Researcher: The target is antibiotic biosynthesis monooxygenase from Actinomycetes, with this sequence: MSGEVRVLVHHHAEEPEEIRRAYHEVSSALAGVPGMLGNELLESVAGRPGFVVLSRWRDLRSFLAWEQGAEHRRSTAPLRPYQDRDLPVPYAIYQVSAAY

The starting binder is a nanobody, numbered sequentially along its chain: QVQLQESGGGLVQAGGSLRLSCAASGRTDSIYSMGWFRKAPGKEREFVAAIDLEDGGIYYADSVKGRFAFSRDNAKNTVYLQMNSLKPEDTAVYYCVAGTGFYGGLRISILYKYWGQGTQVTVSS

The predicted pose of the binder on its target:
């Protein structure tokens, strides 16, 4: 847990079902990515409308190796149109500092 | 491999203008974003401006919006930063950056794979 990384990417669409469909397509293609511990689609229930794709990684190096690789771009293409570019910081990267 | 070469830095009086250029060479068909970060002494690297090469969208830091103008050559291998109404606070080393695999992170420095050597901009009062 310590040293693990959480990556949050905000998404928005006029038709929310488009994001759900794209998420499932992307996530089905991510099986076996080295260092990926899992991912979730989070839907806002309060505050800013939209979705967050939360991915969990063993460490920062494994996330960066994937993100900067050619496979990443192909695998995430279905979700890329829905990134929430109206947010000033739509992409957040955290390292787990403590957990219970 | 992509190489980035900046030019156009220098010393200028407050209120003045400079134009930075960045030429990309090598496997430029693999880059999907280009932009500028800056580093002043004692400060963290700061996002300045970037373009998403897929849709042409241009993004600025709030501190430079309205004063700096980002543009690119139609050939798509060279980008420019026109810096007007310069202030002493703009003094920094300016780095050209390029990214290969974007998922919304145009403002996040660690997501850019390629960095130029930097060009110094000094704004005197």
């Amino acid at each position: 847990m310590s040293g693990e990384v959480r990556v949050l990417v905000h998404h928005h669409a006029e038709e929310p079902e488009e994001i759900r469909r794209a998420y499932h397509e992307v996530s089905s293609a991510l099986a076996g990515v080295p260092g990926m511990l899992g991912n979730e689609l989070l839907e806002s229930v309060a505050g800013r409308p939209g979705f967050v794709v939360l991915s969990r990684w063993r460490d920062l190096r494994s996330f960066l190796a994937w993100e900067q690789g050619a496979e990443h771009r192909r695998s995430t293409a279905p979700l890329r149109p829905y990134q929430d570019r109206d947010l000033p910081v739509p992409y957040a990267i955290y390292q787990v500092s403590a957990a219970y | 491999q992509v190489q980035l070469q900046e030019s156009g830095g220098g010393l200028v009086q407050a209120g003045g203008s400079l134009r930075l250029s960045c030429a990309a060479s090598g496997r430029t068909d693999s880059i999907y974003s280009m932009g500028w970060f800056r580093k002043a002494p004692g400060k963290e690297r700061e996002f300045v401006a970037a373009i998403d090469l897929e849709d042409g969208g241009i993004y600025y830091a709030d501190s430079v919006k309205g004063r700096f103008a980002f543009s690119r050559d139609n050939a798509k291998n060279t980008v420019y930063l026109q810096m007007n109404s310069l202030k002493p606070e703009d003094t920094a080393v300016y780095y050209c950056v390029a990214g290969t695999g974007f998922y919304g992170g145009l403002r996040i420095s660690i997501l850019y794979k390629y960095w130029g050597q930097g060009t110094q901009v000094t704004v005197s009062s």

Modeller: Every structure and binding outcome here is computed rather than measured.

Researcher: Is L111R likely to strengthen binding?

Modeller: No, it probably weakens it greatly. Leu111, in the binder's CDR3, rests against the target's Phe63, Glu67, Tyr91 and Ile93, where a helix meets a strand. With arginine, no reliable bound arrangement emerges. This mostly hydrophobic patch presumably cannot accommodate a long, charged side chain, despite the nearby glutamate.

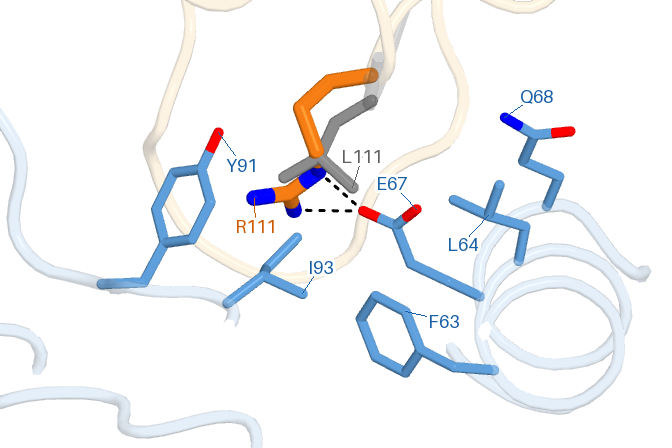
L111R near target Phe63, Glu67, Tyr91 and Ile93, with the old side chain gray, the new one orange and target residues blue. Only one of the repeated predictions is pictured each time, with dashes for its possible hydrogen bonds; the description keeps to bonds found in a majority of the models.

Researcher: Is the G105A variant predicted to bind more strongly?

Modeller: Yes, it appears to bind much more strongly, and becomes the reference. In CDR3, Gly105 only grazes target Tyr91, whereas alanine packs against it. Binder Thr100 moves its hydrogen bond from the backbone of target Gln68 to that of Glu67, and binder Gly101 gains one to target Arg73. Binder Asp52 and Asp55 lose their salt bridges to target Arg85. The added methyl may both fill a gap and steady the loop.

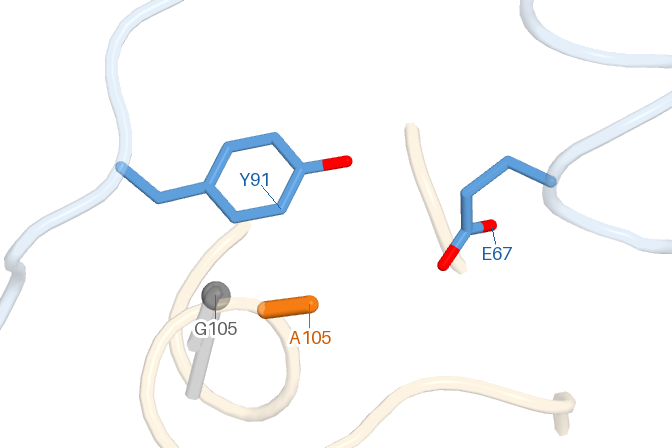
G105A beside target Glu67 and Tyr91.

Researcher: What does T100S do to affinity?

Modeller: It reduces predicted affinity sharply. Thr100 in CDR3 hydrogen-bonds to the target's Glu67 backbone and packs against Gln68. Serine still bonds to Glu67 and keeps the backbone bond to target Arg73, but loses the packing. Binder Phe102 also shifts from target Arg80 toward Phe63 and Glu67. Threonine's methyl seems to help seat the loop on this helical surface.

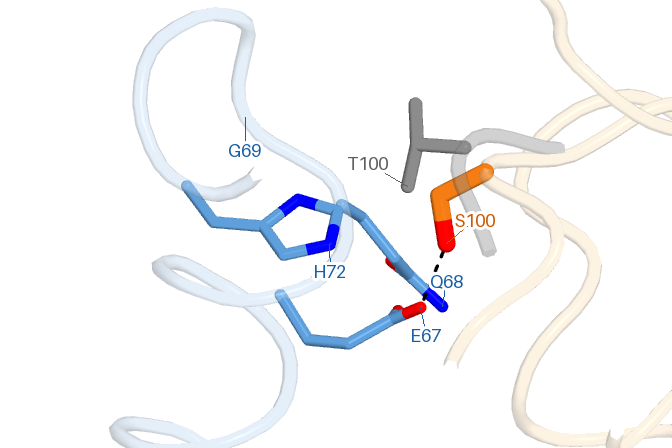
T100S near target Glu67, Gln68 and His72.

Researcher: Does I108V impair binding?

Modeller: Yes, predicted binding is badly impaired. Ile108 in CDR3 spans the target's Val89 and Tyr91, while valine reaches only Tyr91. Binder Tyr103 also loses a hydrogen bond to the backbone of target Leu87. Valine is still hydrophobic and branched, so the problem is plausibly its shorter reach.

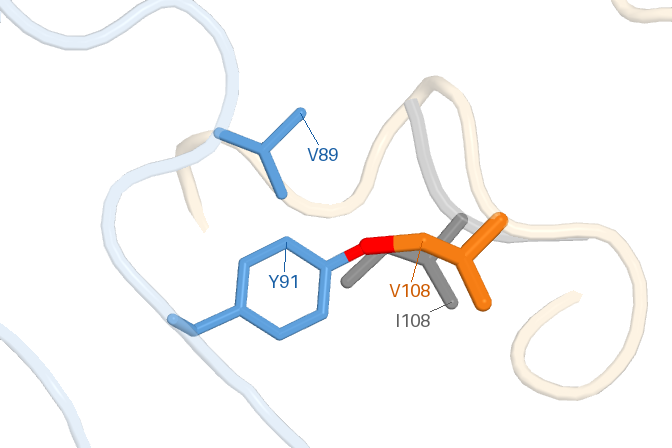
I108V beside target Val89 and Tyr91.

Researcher: By your best estimate, does Y32W strengthen, weaken or preserve binding?

Modeller: It weakens it greatly, by this estimate. Tyr32 in CDR1 lies against target Arg73, as does tryptophan. However, the binder's Asp52 loses its salt bridge to Arg73, and its Glu54 stops packing there. A restored bridge from binder Asp55 to target Arg85 does not compensate. The larger ring may disturb the groups gathered around Arg73.

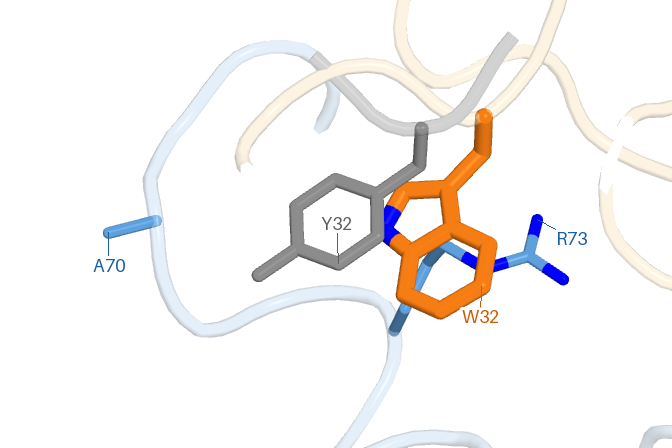
Y32W beside target Ala70 and Arg73.

Researcher: Is G104L expected to increase affinity?

Modeller: No, a large decrease is expected. Gly104 in CDR3 brushes the target's Gln83, Val89, Pro90 and Tyr91. Leucine leaves the model without a dependable binding geometry. The loop may need glycine's small size or its unusual backbone freedom here.

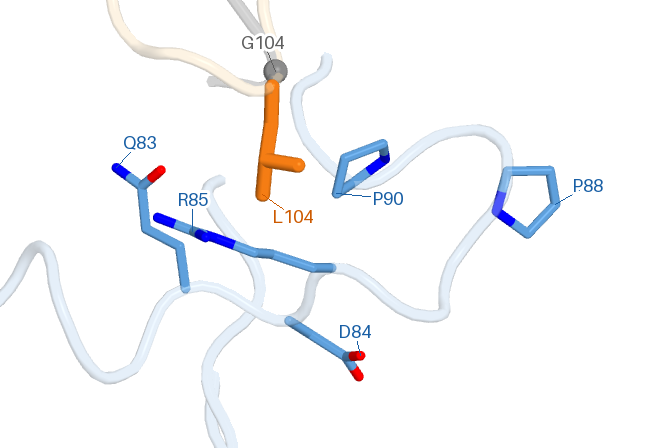
G104L near target Gln83, Arg85, Pro88 and Pro90.

Researcher: Is G101S likely to strengthen binding?

Modeller: No, it probably weakens it. Both residues hydrogen-bond to target Arg73 through the CDR3 backbone, and binder Asp55 even regains its salt bridge to target Arg85. The contacts do not explain the decline, though glycine may allow a loop shape that serine strains.

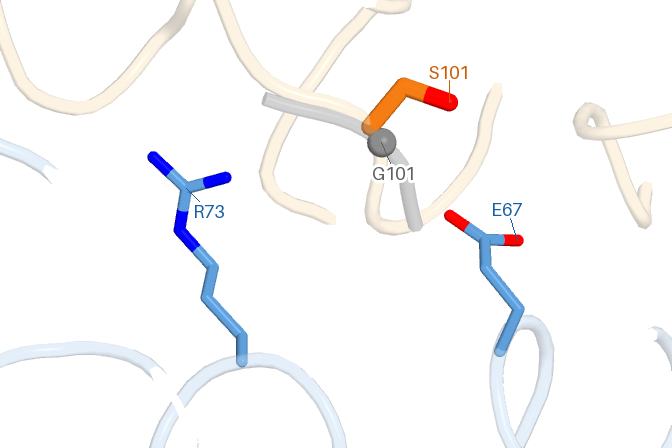
G101S near target Glu67 and Arg73.

Researcher: Is the Y59F variant predicted to bind more strongly?

Modeller: No, it appears to bind more weakly. Tyr59 in CDR2 makes a glancing contact with target Arg85, and phenylalanine makes no lasting one. Binder Glu54 also loses its salt bridge to target Arg80, and binder Arg107 its packing on target Val89. The hydroxyl may help position this polar edge of the interface.

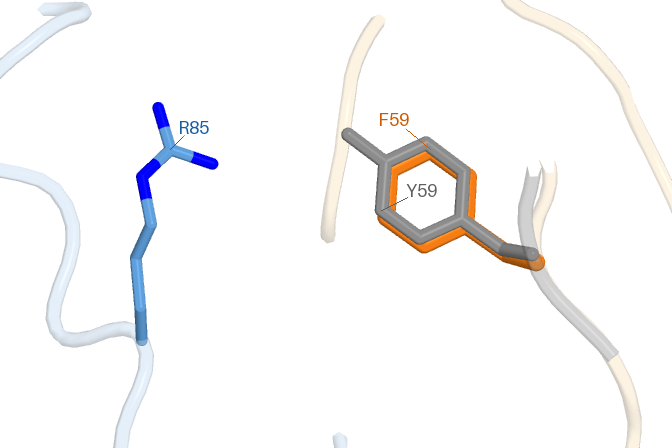
Y59F near target Arg85.

Researcher: What does K113Q do to affinity?

Modeller: It reduces it, according to the prediction. Lys113 in CDR3 leans on target Gln68, and glutamine does the same. The positive charge might matter, but the contacts offer no explanation.

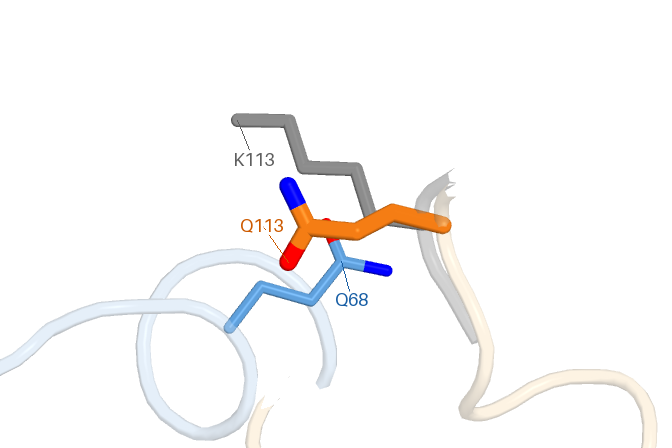
K113Q beside target Gln68.

Researcher: Does Y112M impair binding?

Modeller: Yes, modelled binding is severely impaired. Tyr112 in CDR3 only skims target Gln68, and methionine has no persistent target contact. Further away, binder Asp52 loses its bridge to target Arg73 and binder Tyr103 its bond to target Leu87, although binder Asp55 regains target Arg85. The effect looks indirect, perhaps because an aromatic ring here supports the loop.

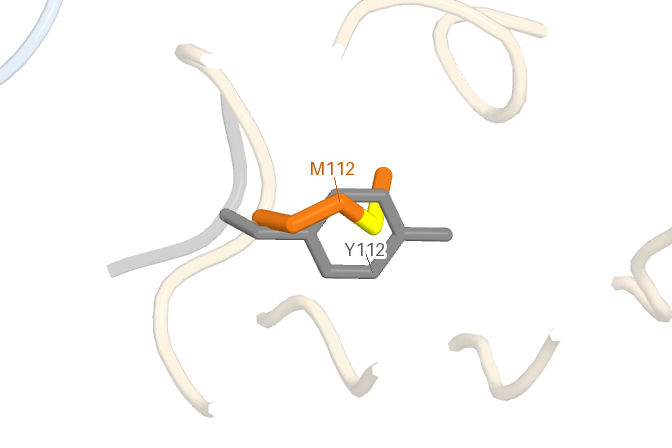
Y112M, with no target residue close enough to be drawn.

Researcher: Would you estimate that Y103V strengthens, weakens or preserves binding?

Modeller: It weakens it substantially, by this estimate. Tyr103 in CDR3 packs against the target's Arg85 and Pro90 and hydrogen-bonds to the backbone of Arg85 and Leu87. Valine makes only faint contacts, and the binder's Thr100 and Phe102 rearrange. It probably lacks both the reach and the polar tip needed to hold this target loop.

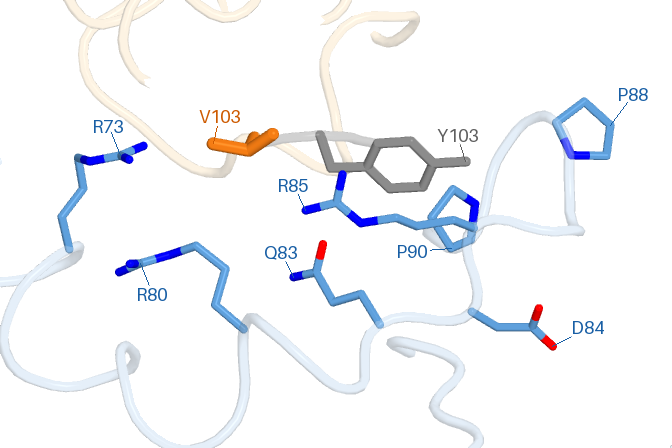
Y103V near target Arg80, Gln83, Arg85 and Pro90.

Researcher: Is I108P expected to increase affinity?

Modeller: No, a steep decrease is expected. In place of isoleucine's packing on target Val89 and Tyr91, there is no trustworthy bound structure at all. Like valine, proline probably reaches too little of that surface, and its ring may also distort the CDR3 backbone.

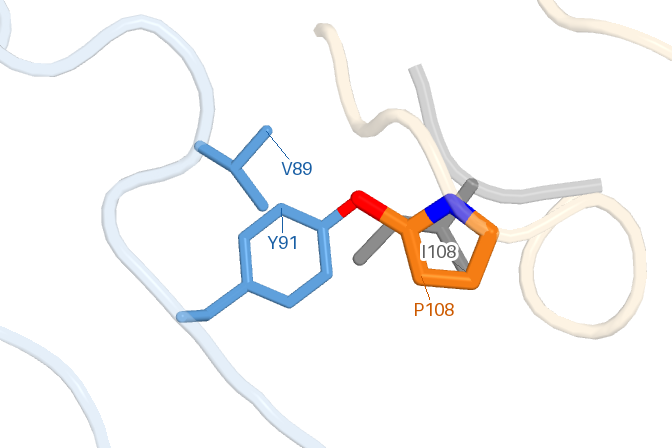
I108P beside target Val89 and Tyr91.

Researcher: Is Y112W likely to strengthen binding?

Modeller: Yes, likely, and this design becomes the reference, carrying G105A as well. Tryptophan touches target Gln68 as lightly as tyrosine does. Meanwhile, binder Phe102 gains packing against target Arg73 and binder Glu54 loses it. Direct contact does not account for the gain. Together with the methionine result, it suggests that a broad aromatic ring braces CDR3.

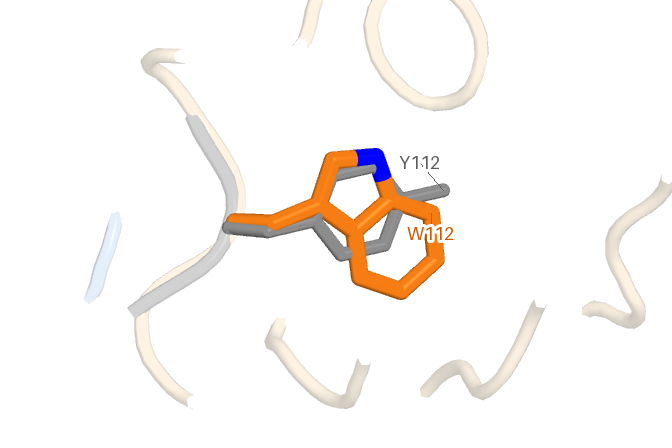
Y112W, with no target residue close enough to be drawn.

Researcher: On this reference, is the G104L variant predicted to bind more strongly?

Modeller: No, it appears to bind far more weakly. This time leucine settles against the target's Arg85 and Pro90, but binder Tyr103 loses its packing on Pro90 and its hydrogen bond to the Arg85 backbone. Binder Phe102 also leaves target Arg73. Leucine seems to displace its neighbours, so both backgrounds suggest there is little room at position 104.

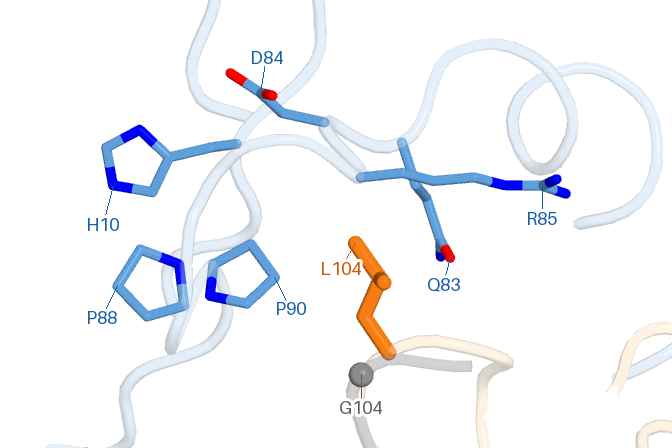
G104L near target Gln83, Arg85, Pro88 and Pro90.

Researcher: What does Y32N do to affinity?

Modeller: It lowers the computed affinity. Asparagine still contacts target Arg73, while binder Tyr59 gains a hydrogen bond to target Arg85 and binder Phe102 gains packing on target His72. Those contacts leave the loss unexplained. Since tryptophan also fares worse, tyrosine may offer the best-sized ring for lying against the arginine's flat, charged end.

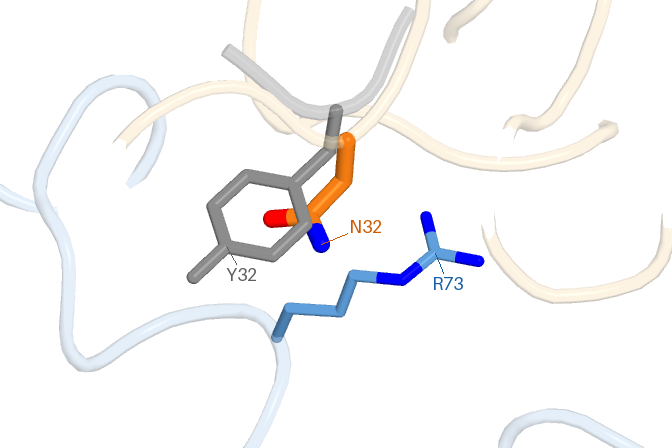
Y32N beside target Arg73.

Researcher: Does F102D impair binding?

Modeller: No, predicted binding is left about the same, and the reference stays. Phe102 in CDR3 packs against the target's Arg73, Arg80 and Gln83. Aspartate gives up Arg73 but forms a salt bridge with Arg80 and a hydrogen bond with Gln83. Binder Tyr59 also bonds to target Arg85. In this arginine-rich area, charge pairing apparently substitutes for aromatic packing.

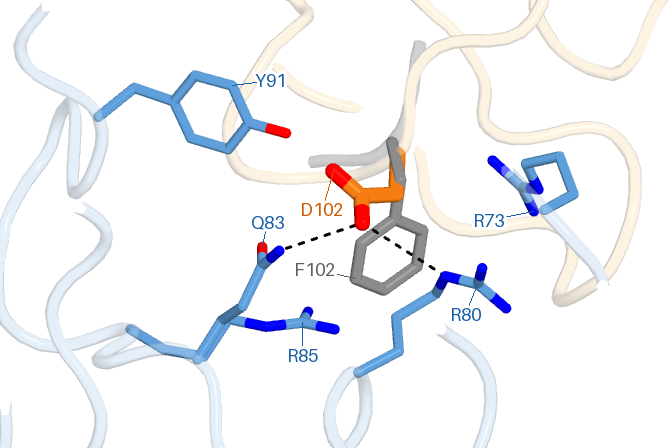
F102D near target Arg73, Arg80, Gln83 and Arg85.

Researcher: What is your estimate for Y103H: does it strengthen, weaken or preserve binding?

Modeller: It weakens it greatly, by this estimate. In this reference, Tyr103 lies against the target's Gln83, Arg85 and Pro90 and bonds to the Arg85 backbone. Histidine hydrogen-bonds to Arg85 and the Arg80 backbone, but no longer covers Pro90. As with valine, the shorter side chain seems unable to reproduce tyrosine's fit, even with new polar contacts.

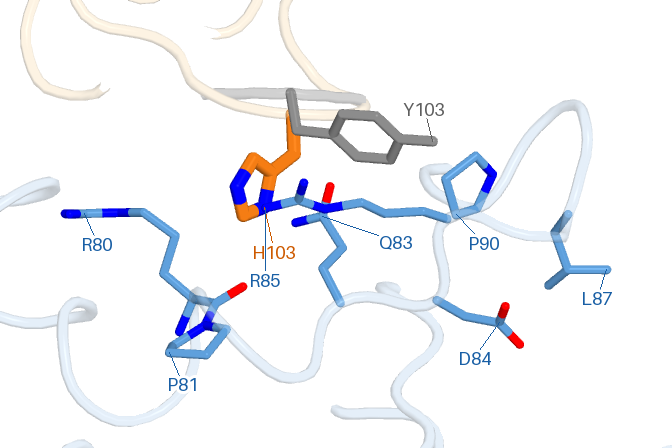
Y103H near target Arg80, Gln83, Arg85 and Pro90.

Researcher: Is Y103R expected to increase affinity?

Modeller: No, a large decrease is expected. Arginine keeps the packing on target Gln83 but loses Pro90 and the backbone bond, and puts positive charge close to target Arg85. Binder Leu111 also slips off target Tyr91. Repulsion probably contributes, though every replacement here loses the contact with Pro90, so length alone does not seem sufficient.

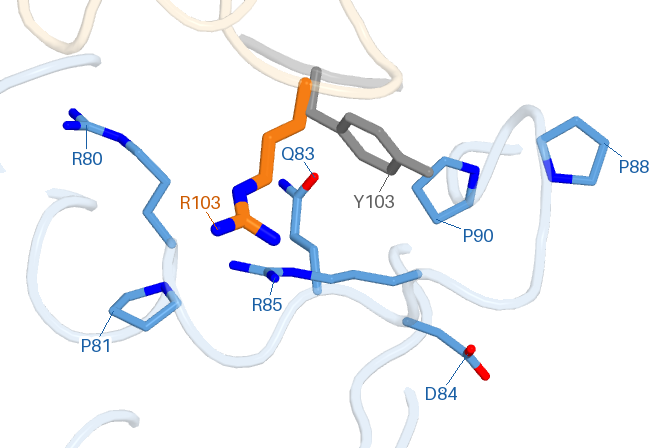
Y103R near target Arg80, Gln83, Arg85 and Pro90.

Researcher: Which design is best overall?

Modeller: It is G105A/Y112W, predicted to bind far more strongly than the starting nanobody, with moderate confidence in the modelled interface. Its sequence is: QVQLQESGGGLVQAGGSLRLSCAASGRTDSIYSMGWFRKAPGKEREFVAAIDLEDGGIYYADSVKGRFAFSRDNAKNTVYLQMNSLKPEDTAVYYCVAGTGFYGALRISILWKYWGQGTQVTVSS

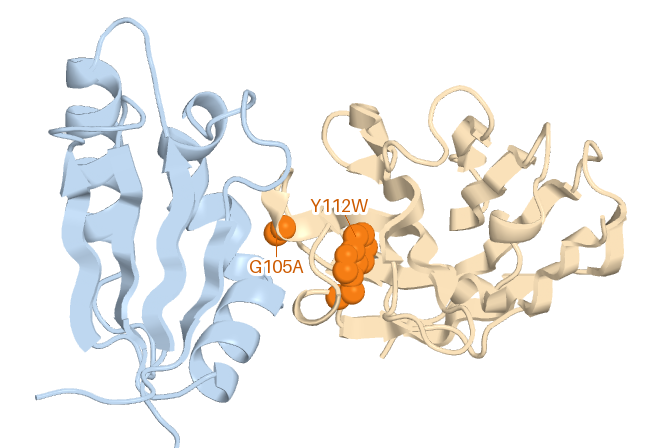
The whole final complex, with the target pale blue, the binder pale orange and the side chains that differ from the start as orange spheres.

Researcher: What does this target want from a binder?

Modeller: The predictions favor a closely fitted CDR3 that covers the hydrophobic patch around target Tyr91. On the binder, that means leucine at 111, isoleucine at 108 to reach target Val89, and alanine rather than glycine at 105. Tyr103 holds the target loop at Arg85 and Pro90, while Thr100 supplies a hydroxyl and a methyl beside target Glu67 and Gln68.

The target's Arg73 and Arg80 suit acidic or aromatic partners: the binder's Asp52, Glu54 and Tyr32, and either phenylalanine or aspartate at 102. The predictions also favor glycine at 101 and 104, tyrosine at 59, lysine at 113 and a large aromatic ring at 112, preferably tryptophan, despite its slight target contact.

They argue against charge at 111, bulk at 104, shorter side chains at 100, 103 or 108, and a positive group facing target Arg85. An added contact is of little predicted value when it comes at the cost of that close fit.